Shaping an antibody Fv against LSm6

The surface this binder covers on U6 snRNA-associated Sm-like protein LSm6 runs from a helix near the N-terminus across several strands and their adjoining loops. It mixes hydrophobic side chains, charged groups and exposed backbone. Every structure and outcome described here is computed, not measured.

Target sequence: MSRKEALSQFINQIHGRPVAVKLNNGVDYRGVLACLDGYMNICLEQTEEYVNGQLKNKYGDAFIRGNNVLYISTQKRRV

Starting binder: VH: QVQLVQSGAEVKKPGSSVKVSCKASGYPIRRRFAHWVRQAPGQGLEWIGYILLRAGFTEYNQKFKDKATITADESTNTAYMELSSLRSEDTAVYYCARLRTYGGYWGQGTLVTVSS VL: DIQMTQSPSTLSASVGDRVTITCSASSSLNNIHWYQQKPGKAPKLLIYTTSNLASGVPARFSGSGSGTEFTLTISSLQPDDFATYYCHQNLYIPWTFGQGTKVEVK

Predicted complex (target, then binder):
Amino acid sequence: MSRKEALSQFINQIHGRPVAVKLNNGVDYRGVLACLDGYMNICLEQTEEYVNGQLKNKYGDAFIRGNNVLYISTQKRRV
Amino acid sequence: QVQLVQSGAEVKKPGSSVKVSCKASGYPIRRRFAHWVRQAPGQGLEWIGYILLRAGFTEYNQKFKDKATITADESTNTAYMELSSLRSEDTAVYYCARLRTYGGYWGQGTLVTVSS
Amino acid sequence: DIQMTQSPSTLSASVGDRVTITCSASSSLNNIHWYQQKPGKAPKLLIYTTSNLASGVPARFSGSGSGTEFTLTISSLQPDDFATYYCHQNLYIPWTFGQGTKVEVK
Repeated sequence: MSRKEALSQFINQIHGRPVAVKLNNGVDYRGVLACLDGYMNICLEQTEEYVNGQLKNKYGDAFIRGNNVLYISTQKRRV
Repeated sequence: QVQLVQSGAEVKKPGSSVKVSCKASGYPIRRRFAHWVRQAPGQGLEWIGYILLRAGFTEYNQKFKDKATITADESTNTAYMELSSLRSEDTAVYYCARLRTYGGYWGQGTLVTVSS
Repeated sequence: DIQMTQSPSTLSASVGDRVTITCSASSSLNNIHWYQQKPGKAPKLLIYTTSNLASGVPARFSGSGSGTEFTLTISSLQPDDFATYYCHQNLYIPWTFGQGTKVEVK
């Protein structure tokens, strides 16, 4: 299974869930995972930017280039 | 209140172009994906593409990449879709939408009719 | 591209009937959505994430499924329910819809 196929399967499992996306430059985006394109780029909704654990910005919708992603993790939400 | 209001119906000749507008109210269009979807007469829904103005990104369904151009203007809070080289098979209702994982807002649709 | 195939394409039914519409995806999907559309109107979200009712949608609507097979059910058809229904996947670009199922008066 290629890295792209593995990412796609993981993204499918967590579609619509709160996630944290850590970028290679150290920035942490948290939002609802919305979509994946053919270039392995991802979309987030209700997106917040965190730096050193502090909320820095709220973006609404966001587009994140896949080659900038270090890792994606799920977030627990009590709603 | 979120609302998307589209421009009126168009009747066009083959070979011409048309630009459909979609004015958003209740939110800044720059911060949200604006999607376009079409529906030919008696047919289903086809996703055309989206723009996220804040990121400077557009993406298209490959079927429409040589047909449609999606833009937006933050100063008027309006998204646009231009269809080029119109043919009779481009006759359809075109919708703009703000689509979300668990909800969305749709414009009322714009009928574009292409006939000689 | 993810192909979404609905069955049946058209269904004739009477008020009070139990109506079932199926949607098959060409690849496994964790979630899909259902839209309702009436003539001359934009599609309206009915069910999101396979089984959750959208705001204001009556409890007679339900959704289920997993993998490649999904179902929309109307437990007791009402006059307001004669419409066309579409399944939709919004994970993989390009986003795709089923071809539609028209529910019409018998």

Binder residues carry H: for the heavy chain or L: for the light chain, while target residues have no prefix. Numbering is sequential along each chain rather than following an antibody scheme. Each trial alters the working design, meaning the best so far, and is compared with it.

1. Q: What does L:Leu91Ala do in CDR-L3? A: It underperforms badly in silico and is dropped. The leucine lies against Ile11, Asn12, His15 and Cys35, and its backbone hydrogen-bonds to that of Leu36. With alanine, the complex cannot be modelled reliably. Alanine could make the same backbone bond, so the likely cause is the loss of a hydrophobic side chain that bridges helix and strand.

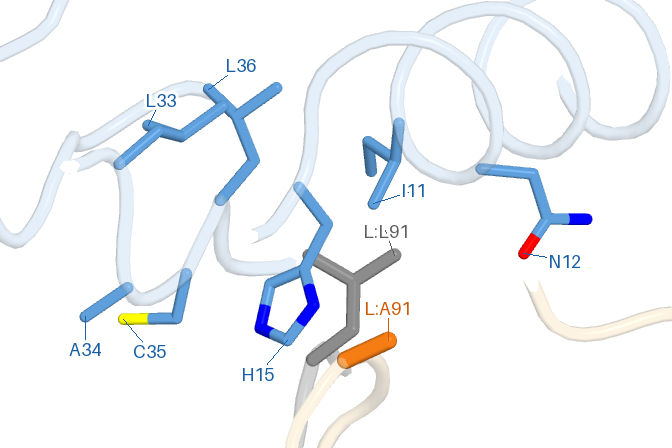
L:Leu91Ala near Ile11, Asn12, His15, Cys35 and Leu36, with the old side chain gray, the new one orange and target residues blue. In every panel, a dashed line is a polar contact in that particular model; some don't hold up in repeat predictions, and the text doesn't count them.

2. Q: How does H:Leu52Thr fare in CDR-H2? A: It is predicted to weaken binding greatly, so leucine stays. Leucine rests on Asp61, Ala62 and Phe63, whereas the threonine variant finds no dependable placement. Being shorter and more polar, threonine probably covers this strand poorly.

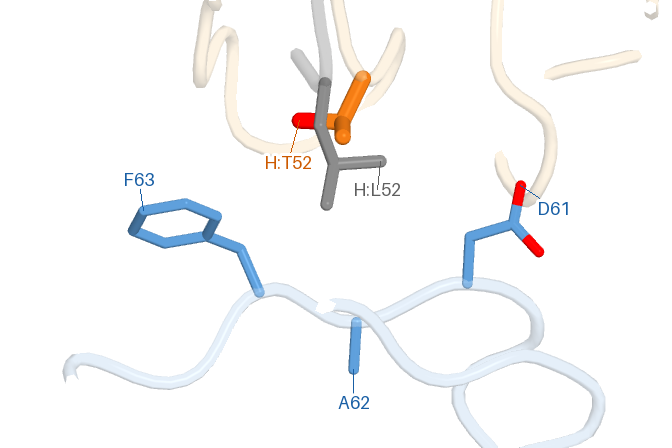
H:Leu52Thr, laid onto the earlier design's pose, beside Asp61, Ala62 and Phe63.

3. Q: What follows from reversing a charge in CDR-H1 with H:Arg31Asp? A: The result is about level by the score, and the working design stands. Arginine's hydrogen bond to the Lys58 backbone disappears, but the backbone-to-backbone bond with Asp61 survives. Elsewhere, L:Trp95 comes to touch Cys35. The arginine side chain appears to contribute little.

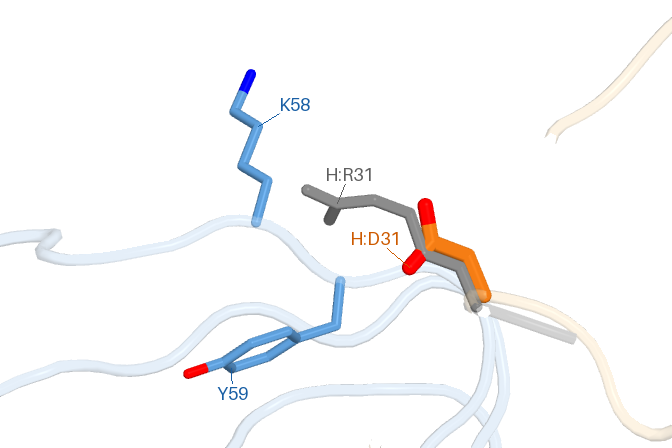
H:Arg31Asp beside Lys58 and Tyr59.

4. Q: What happens when H:Phe57Tyr adds a hydroxyl in CDR-H2? A: The swap is expected to hurt and is not kept. Phenylalanine touches both Phe63 and Arg65, but tyrosine touches only Phe63. Farther off, H:Glu59 loses contact with Asp37, L:Ile93 with Leu36, and L:Tyr92 with the Ser8 backbone. The hydroxyl may be awkward to accommodate, shifting the wider interface.

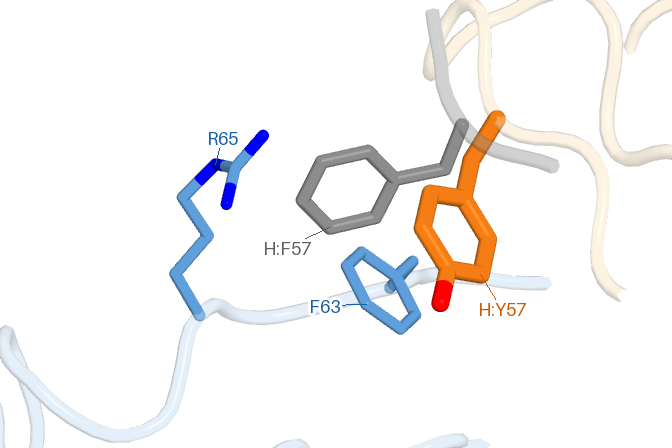
H:Phe57Tyr beside Phe63 and Arg65.

5. Q: What is the effect of H:Leu52Asp in CDR-H2? A: It is far inferior by the score and is discarded. Leucine's packing along Asp61, Ala62 and Phe63 gives way to a complex with no trustworthy arrangement. A carboxylate beside Asp61 could be repelled, but neutral threonine also fares badly, so lost hydrophobic coverage is the simpler explanation for both.

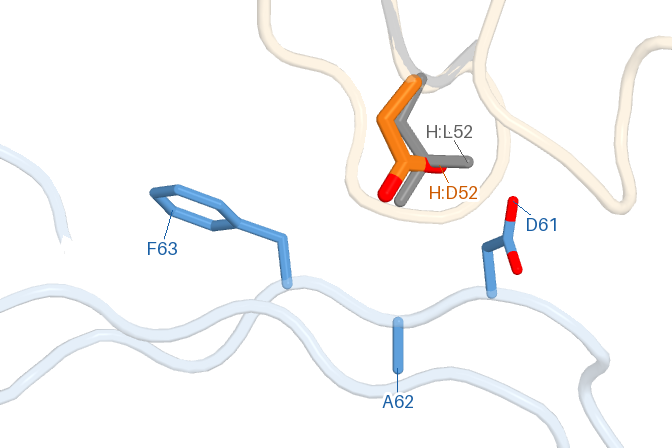
H:Leu52Asp, superimposed on the earlier design's pose, with Asp61, Ala62 and Phe63.

6. Q: How does the charge-preserving H:Arg31Lys compare in CDR-H1? A: Predicted binding is essentially unchanged, and arginine remains. Like aspartate, lysine gives up the bond to the Lys58 backbone and keeps the main-chain bond with Asp61. Since opposite charges behave alike, this position seems to work mainly through its backbone.

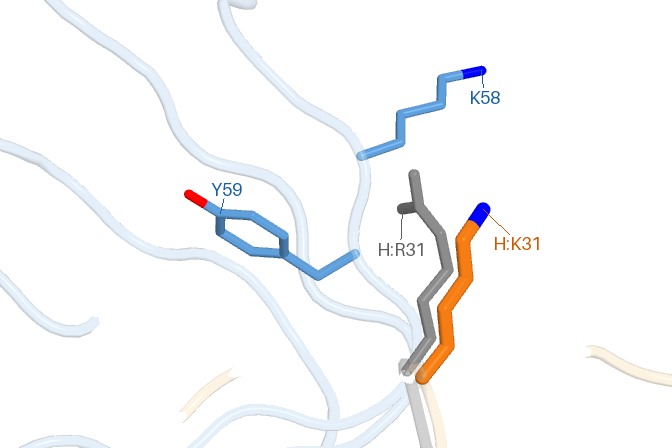
H:Arg31Lys next to Lys58 and Tyr59.

7. Q: What comes of pairing L:Asn31Phe in CDR-L1 with L:Tyr92Phe in CDR-L3? A: The pair outperforms the working design in silico, and both swaps are carried forward. L:Asn31 only grazes His15, while the new ring packs against it. L:Phe92 gives up tyrosine's hydrogen bonds to Ser8 but lies against that residue and still touches Leu36. H:Tyr102 gains packing and a hydrogen bond to the backbone at Gly16, while L:Asn30 stops packing on Gln13. Added nonpolar contact may outweigh the lost bonds, though neither swap can be credited alone.

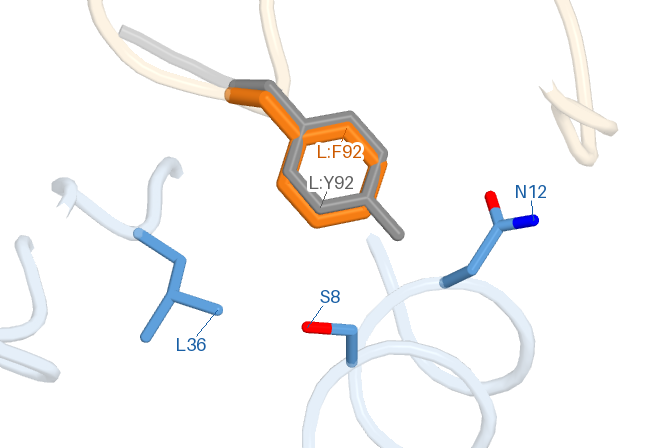
L:Tyr92Phe with Ser8, Asn12 and Leu36.

8. Q: What does H:Arg32Pro do in CDR-H1? A: It is expected to hurt severely and is set aside. Arginine packs against Asp61, which proline scarcely reaches. H:Arg31 trades its bond to the Lys58 backbone for contact with Tyr59, and H:Arg54 loses Tyr59. Proline restricts the backbone and lacks an amide hydrogen, so it may distort a loop whose neighbouring residues hydrogen-bond to Asp61.

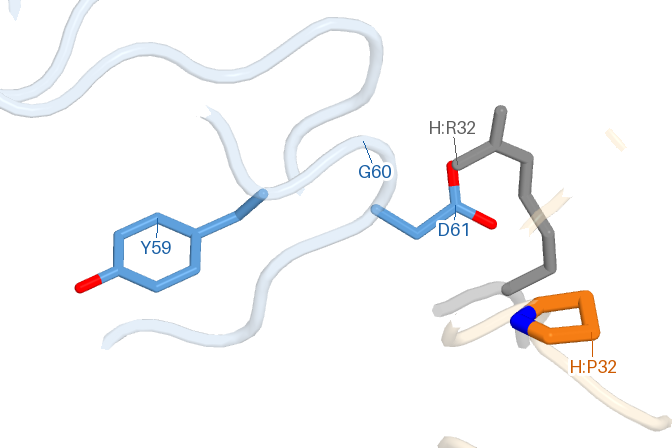
H:Arg32Pro near Tyr59, Gly60 and Asp61.

9. Q: And what about H:Arg32Tyr at the same position? A: This swap is predicted to strengthen binding and joins the working design. Tyrosine covers Gly60 as well as Asp61. H:Phe33 also gains Ala62, and H:Arg100 packs against Glu45 and forms a salt bridge with it. Glycine leaves the target's backbone exposed, which plausibly suits a flat ring.

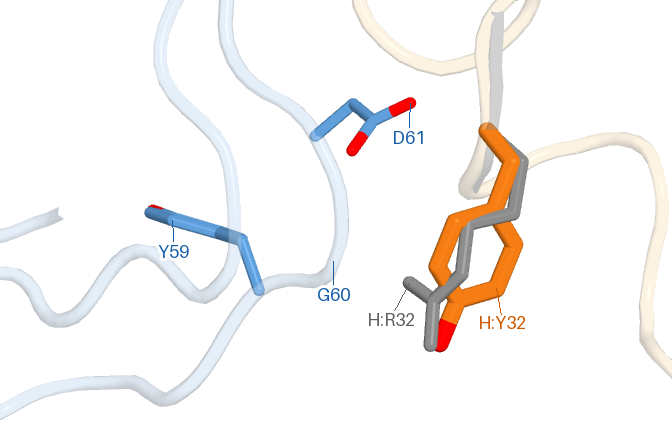
H:Arg32Tyr near Tyr59, Gly60 and Asp61.

10. Q: How do H:Phe57Leu in CDR-H2 and L:Asn90Trp in CDR-L3 fare together? A: They underperform by a wide margin in silico, and neither is kept. Leucine preserves the contact with Phe63, while tryptophan replaces a backbone hydrogen bond to His15 with packing. H:Tyr102 gains Val32 and L:Phe31 gains Gly16, but H:Arg31 loses its Lys58 bond, H:Phe33 loses Ala62 and H:Tyr50 loses Cys43. The bulky indole may displace the binder, although the two swaps cannot be separated.

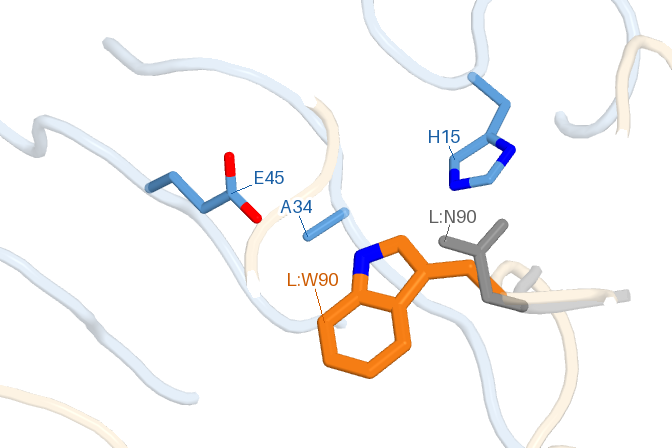
L:Asn90Trp with His15, Ala34 and Glu45.

11. Q: What results from H:Thr101Tyr in CDR-H3 with L:Asn30Tyr in CDR-L1? A: Binding is predicted to weaken sharply, and both swaps are dropped. H:Thr101 touches His15 and hydrogen-bonds to Glu45 through both backbone and side chain. L:Asn30 rests on Asn12 and makes a backbone hydrogen bond to it. The double variant yields no credible complex. Either ring, or both, may be too large for these close contacts.

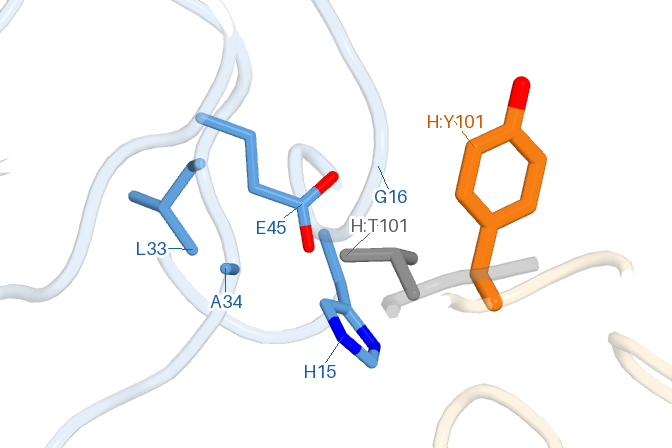
H:Thr101Tyr, laid onto the earlier design's pose, among His15, Gly16, Leu33, Ala34 and Glu45.

12. Q: How does H:Ala55Tyr in CDR-H2 perform alongside L:Ile93Leu in CDR-L3? A: The pair is inferior by the score and is not adopted. Alanine has no consistent target contact, whereas tyrosine reaches Ala62. However, H:Phe33 loses Ala62, and H:Arg54 loses a hydrogen bond to the Asp61 backbone. L:Leu93 retains Cys35, Asp37 and the backbone bond with Leu36, but no longer packs on Leu36. The new contact may simply displace an existing one, though either swap could be responsible.

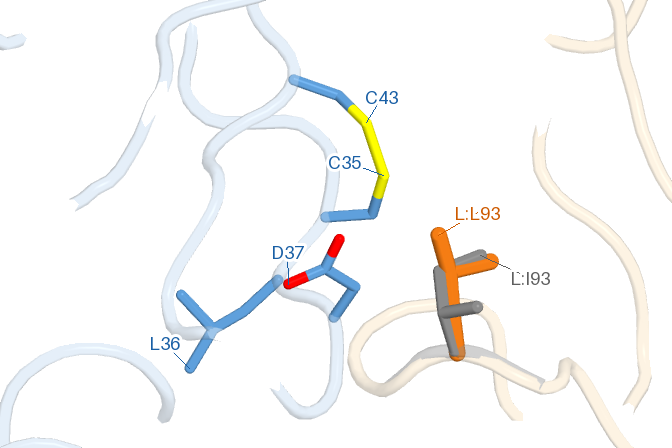
L:Ile93Leu with Cys35, Leu36, Asp37 and Cys43.

13. Q: What does H:Arg31Asp do now that its neighbour is tyrosine? A: It is expected neither to help nor to hurt appreciably, so arginine stays. The main-chain bond with Asp61 persists, while the bond to Lys58 and the one from H:Arg54 to the Asp61 backbone are lost. This again suggests that the side chain matters little.

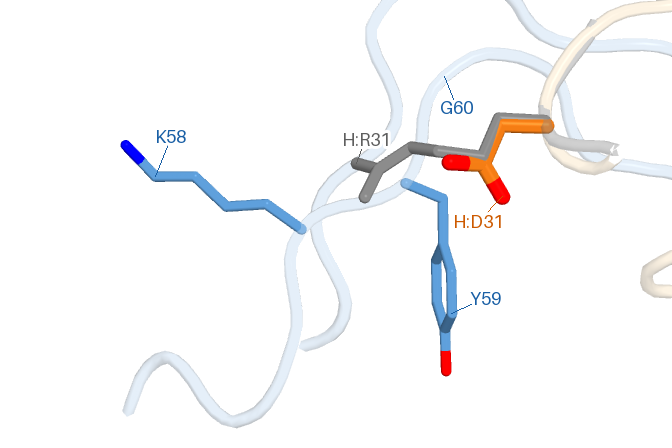
H:Arg31Asp beside Lys58, Tyr59 and Gly60.

14. Q: What happens with H:Phe57Val in CDR-H2 and H:Thr101Val in CDR-H3? A: Together they are superior by the score, and both enter the working design. H:Val57 still reaches Phe63, so that contact needs no ring. H:Val101 loses threonine's side-chain bond to Glu45 but keeps the backbone bond, and now packs on Gly16 and Ala34 as well as His15. Valine has nearly threonine's shape with a methyl in place of the hydroxyl, which may suit this snug spot. How the gain divides between the swaps is unknown.

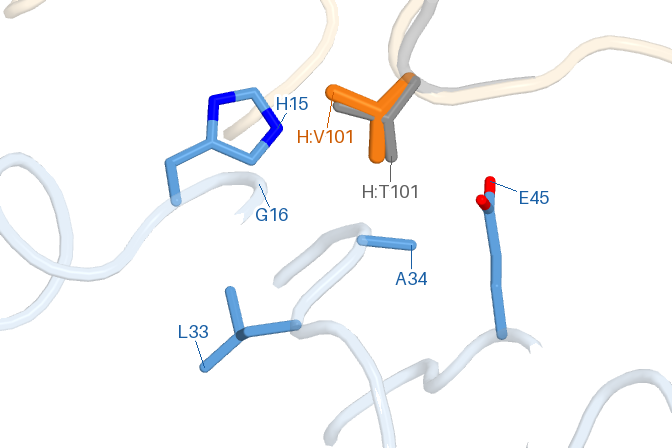
H:Thr101Val among His15, Gly16, Leu33, Ala34 and Glu45.

15. Q: What is the outcome of L:Leu29Val in CDR-L1 with L:Asn90Asp in CDR-L3? A: The pair is expected to hurt substantially and is discarded. L:Val29 only brushes Asn12, as leucine does. L:Asp90 loses the backbone hydrogen bond to His15 and makes only glancing contact with His15, Ala34 and Cys35. L:Asn30 gains a bond to the His15 backbone and L:Phe31 gains Gly16, but H:Val101 loses His15 and L:Trp95 loses Cys35. A partly buried charge could be costly, though the valine might also alter its loop.

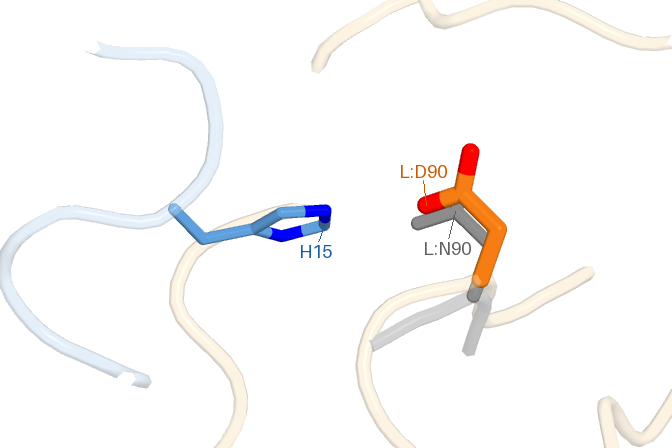
L:Asn90Asp beside His15.

16. Q: What does L:Phe31Leu do in CDR-L1? A: It performs about equally in silico, and phenylalanine is retained. Leucine packs on His15 too, while L:Asn30 regains Gln13 and L:Phe92 gains Asn12. Nonpolar bulk seems sufficient here, whether aromatic or not.

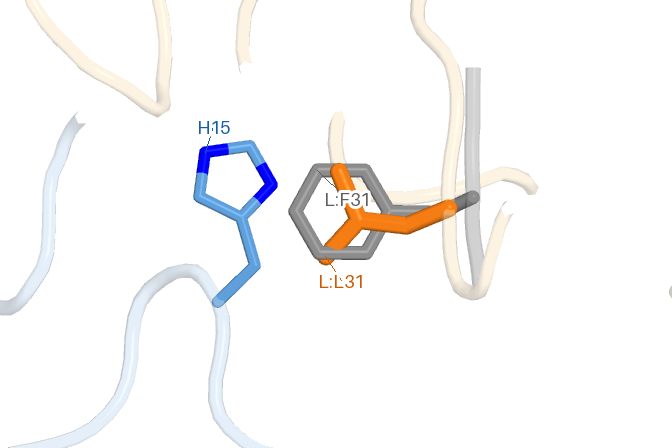
L:Phe31Leu beside His15.

The best design overall comes from trial 14 and carries H:Arg32Tyr, H:Phe57Val, H:Thr101Val, L:Asn31Phe and L:Tyr92Phe. It far outperforms the starting design in silico, and its interface is predicted with confidence.

Final binder: VH: QVQLVQSGAEVKKPGSSVKVSCKASGYPIRRYFAHWVRQAPGQGLEWIGYILLRAGVTEYNQKFKDKATITADESTNTAYMELSSLRSEDTAVYYCARLRVYGGYWGQGTLVTVSS VL: DIQMTQSPSTLSASVGDRVTITCSASSSLNFIHWYQQKPGKAPKLLIYTTSNLASGVPARFSGSGSGTEFTLTISSLQPDDFATYYCHQNLFIPWTFGQGTKVEVK

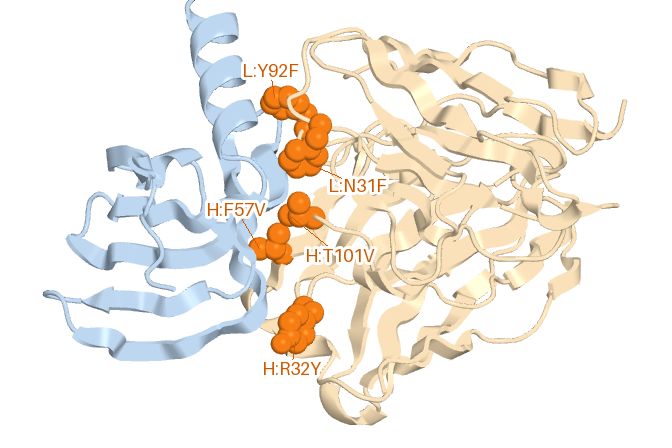
The whole final complex, with the target pale blue, the binder pale orange and side chains that differ from the start shown as orange spheres.

What does this target want from a binder? The predictions favor two leucine anchors: L:Leu91 among Ile11, Asn12, His15 and Cys35, and H:Leu52 over Asp61 and Ala62. Around them lie backbone hydrogen bonds, from L:Leu91 and L:Ile93 to Leu36, from H:Arg31 and H:Phe33 to Asp61, and from H:Val101 to Glu45. H:Arg100 adds salt bridges to Glu45 and Asp61.

The models also favor tyrosine at H:32 over Gly60, and phenylalanine or leucine at L:31 against His15. Phenylalanine at L:92 and valines at H:57 and H:101 are favored too, though each is tested only within a pair. H:31 tolerates either charge.

The predictions argue against alanine at L:91, short polar residues at H:52, proline at H:32 and tyrosine at H:57. On the less certain evidence of paired swaps, they also favor keeping L:Asn90, L:Ile93 and H:Ala55, and avoiding large rings at H:101 and L:30.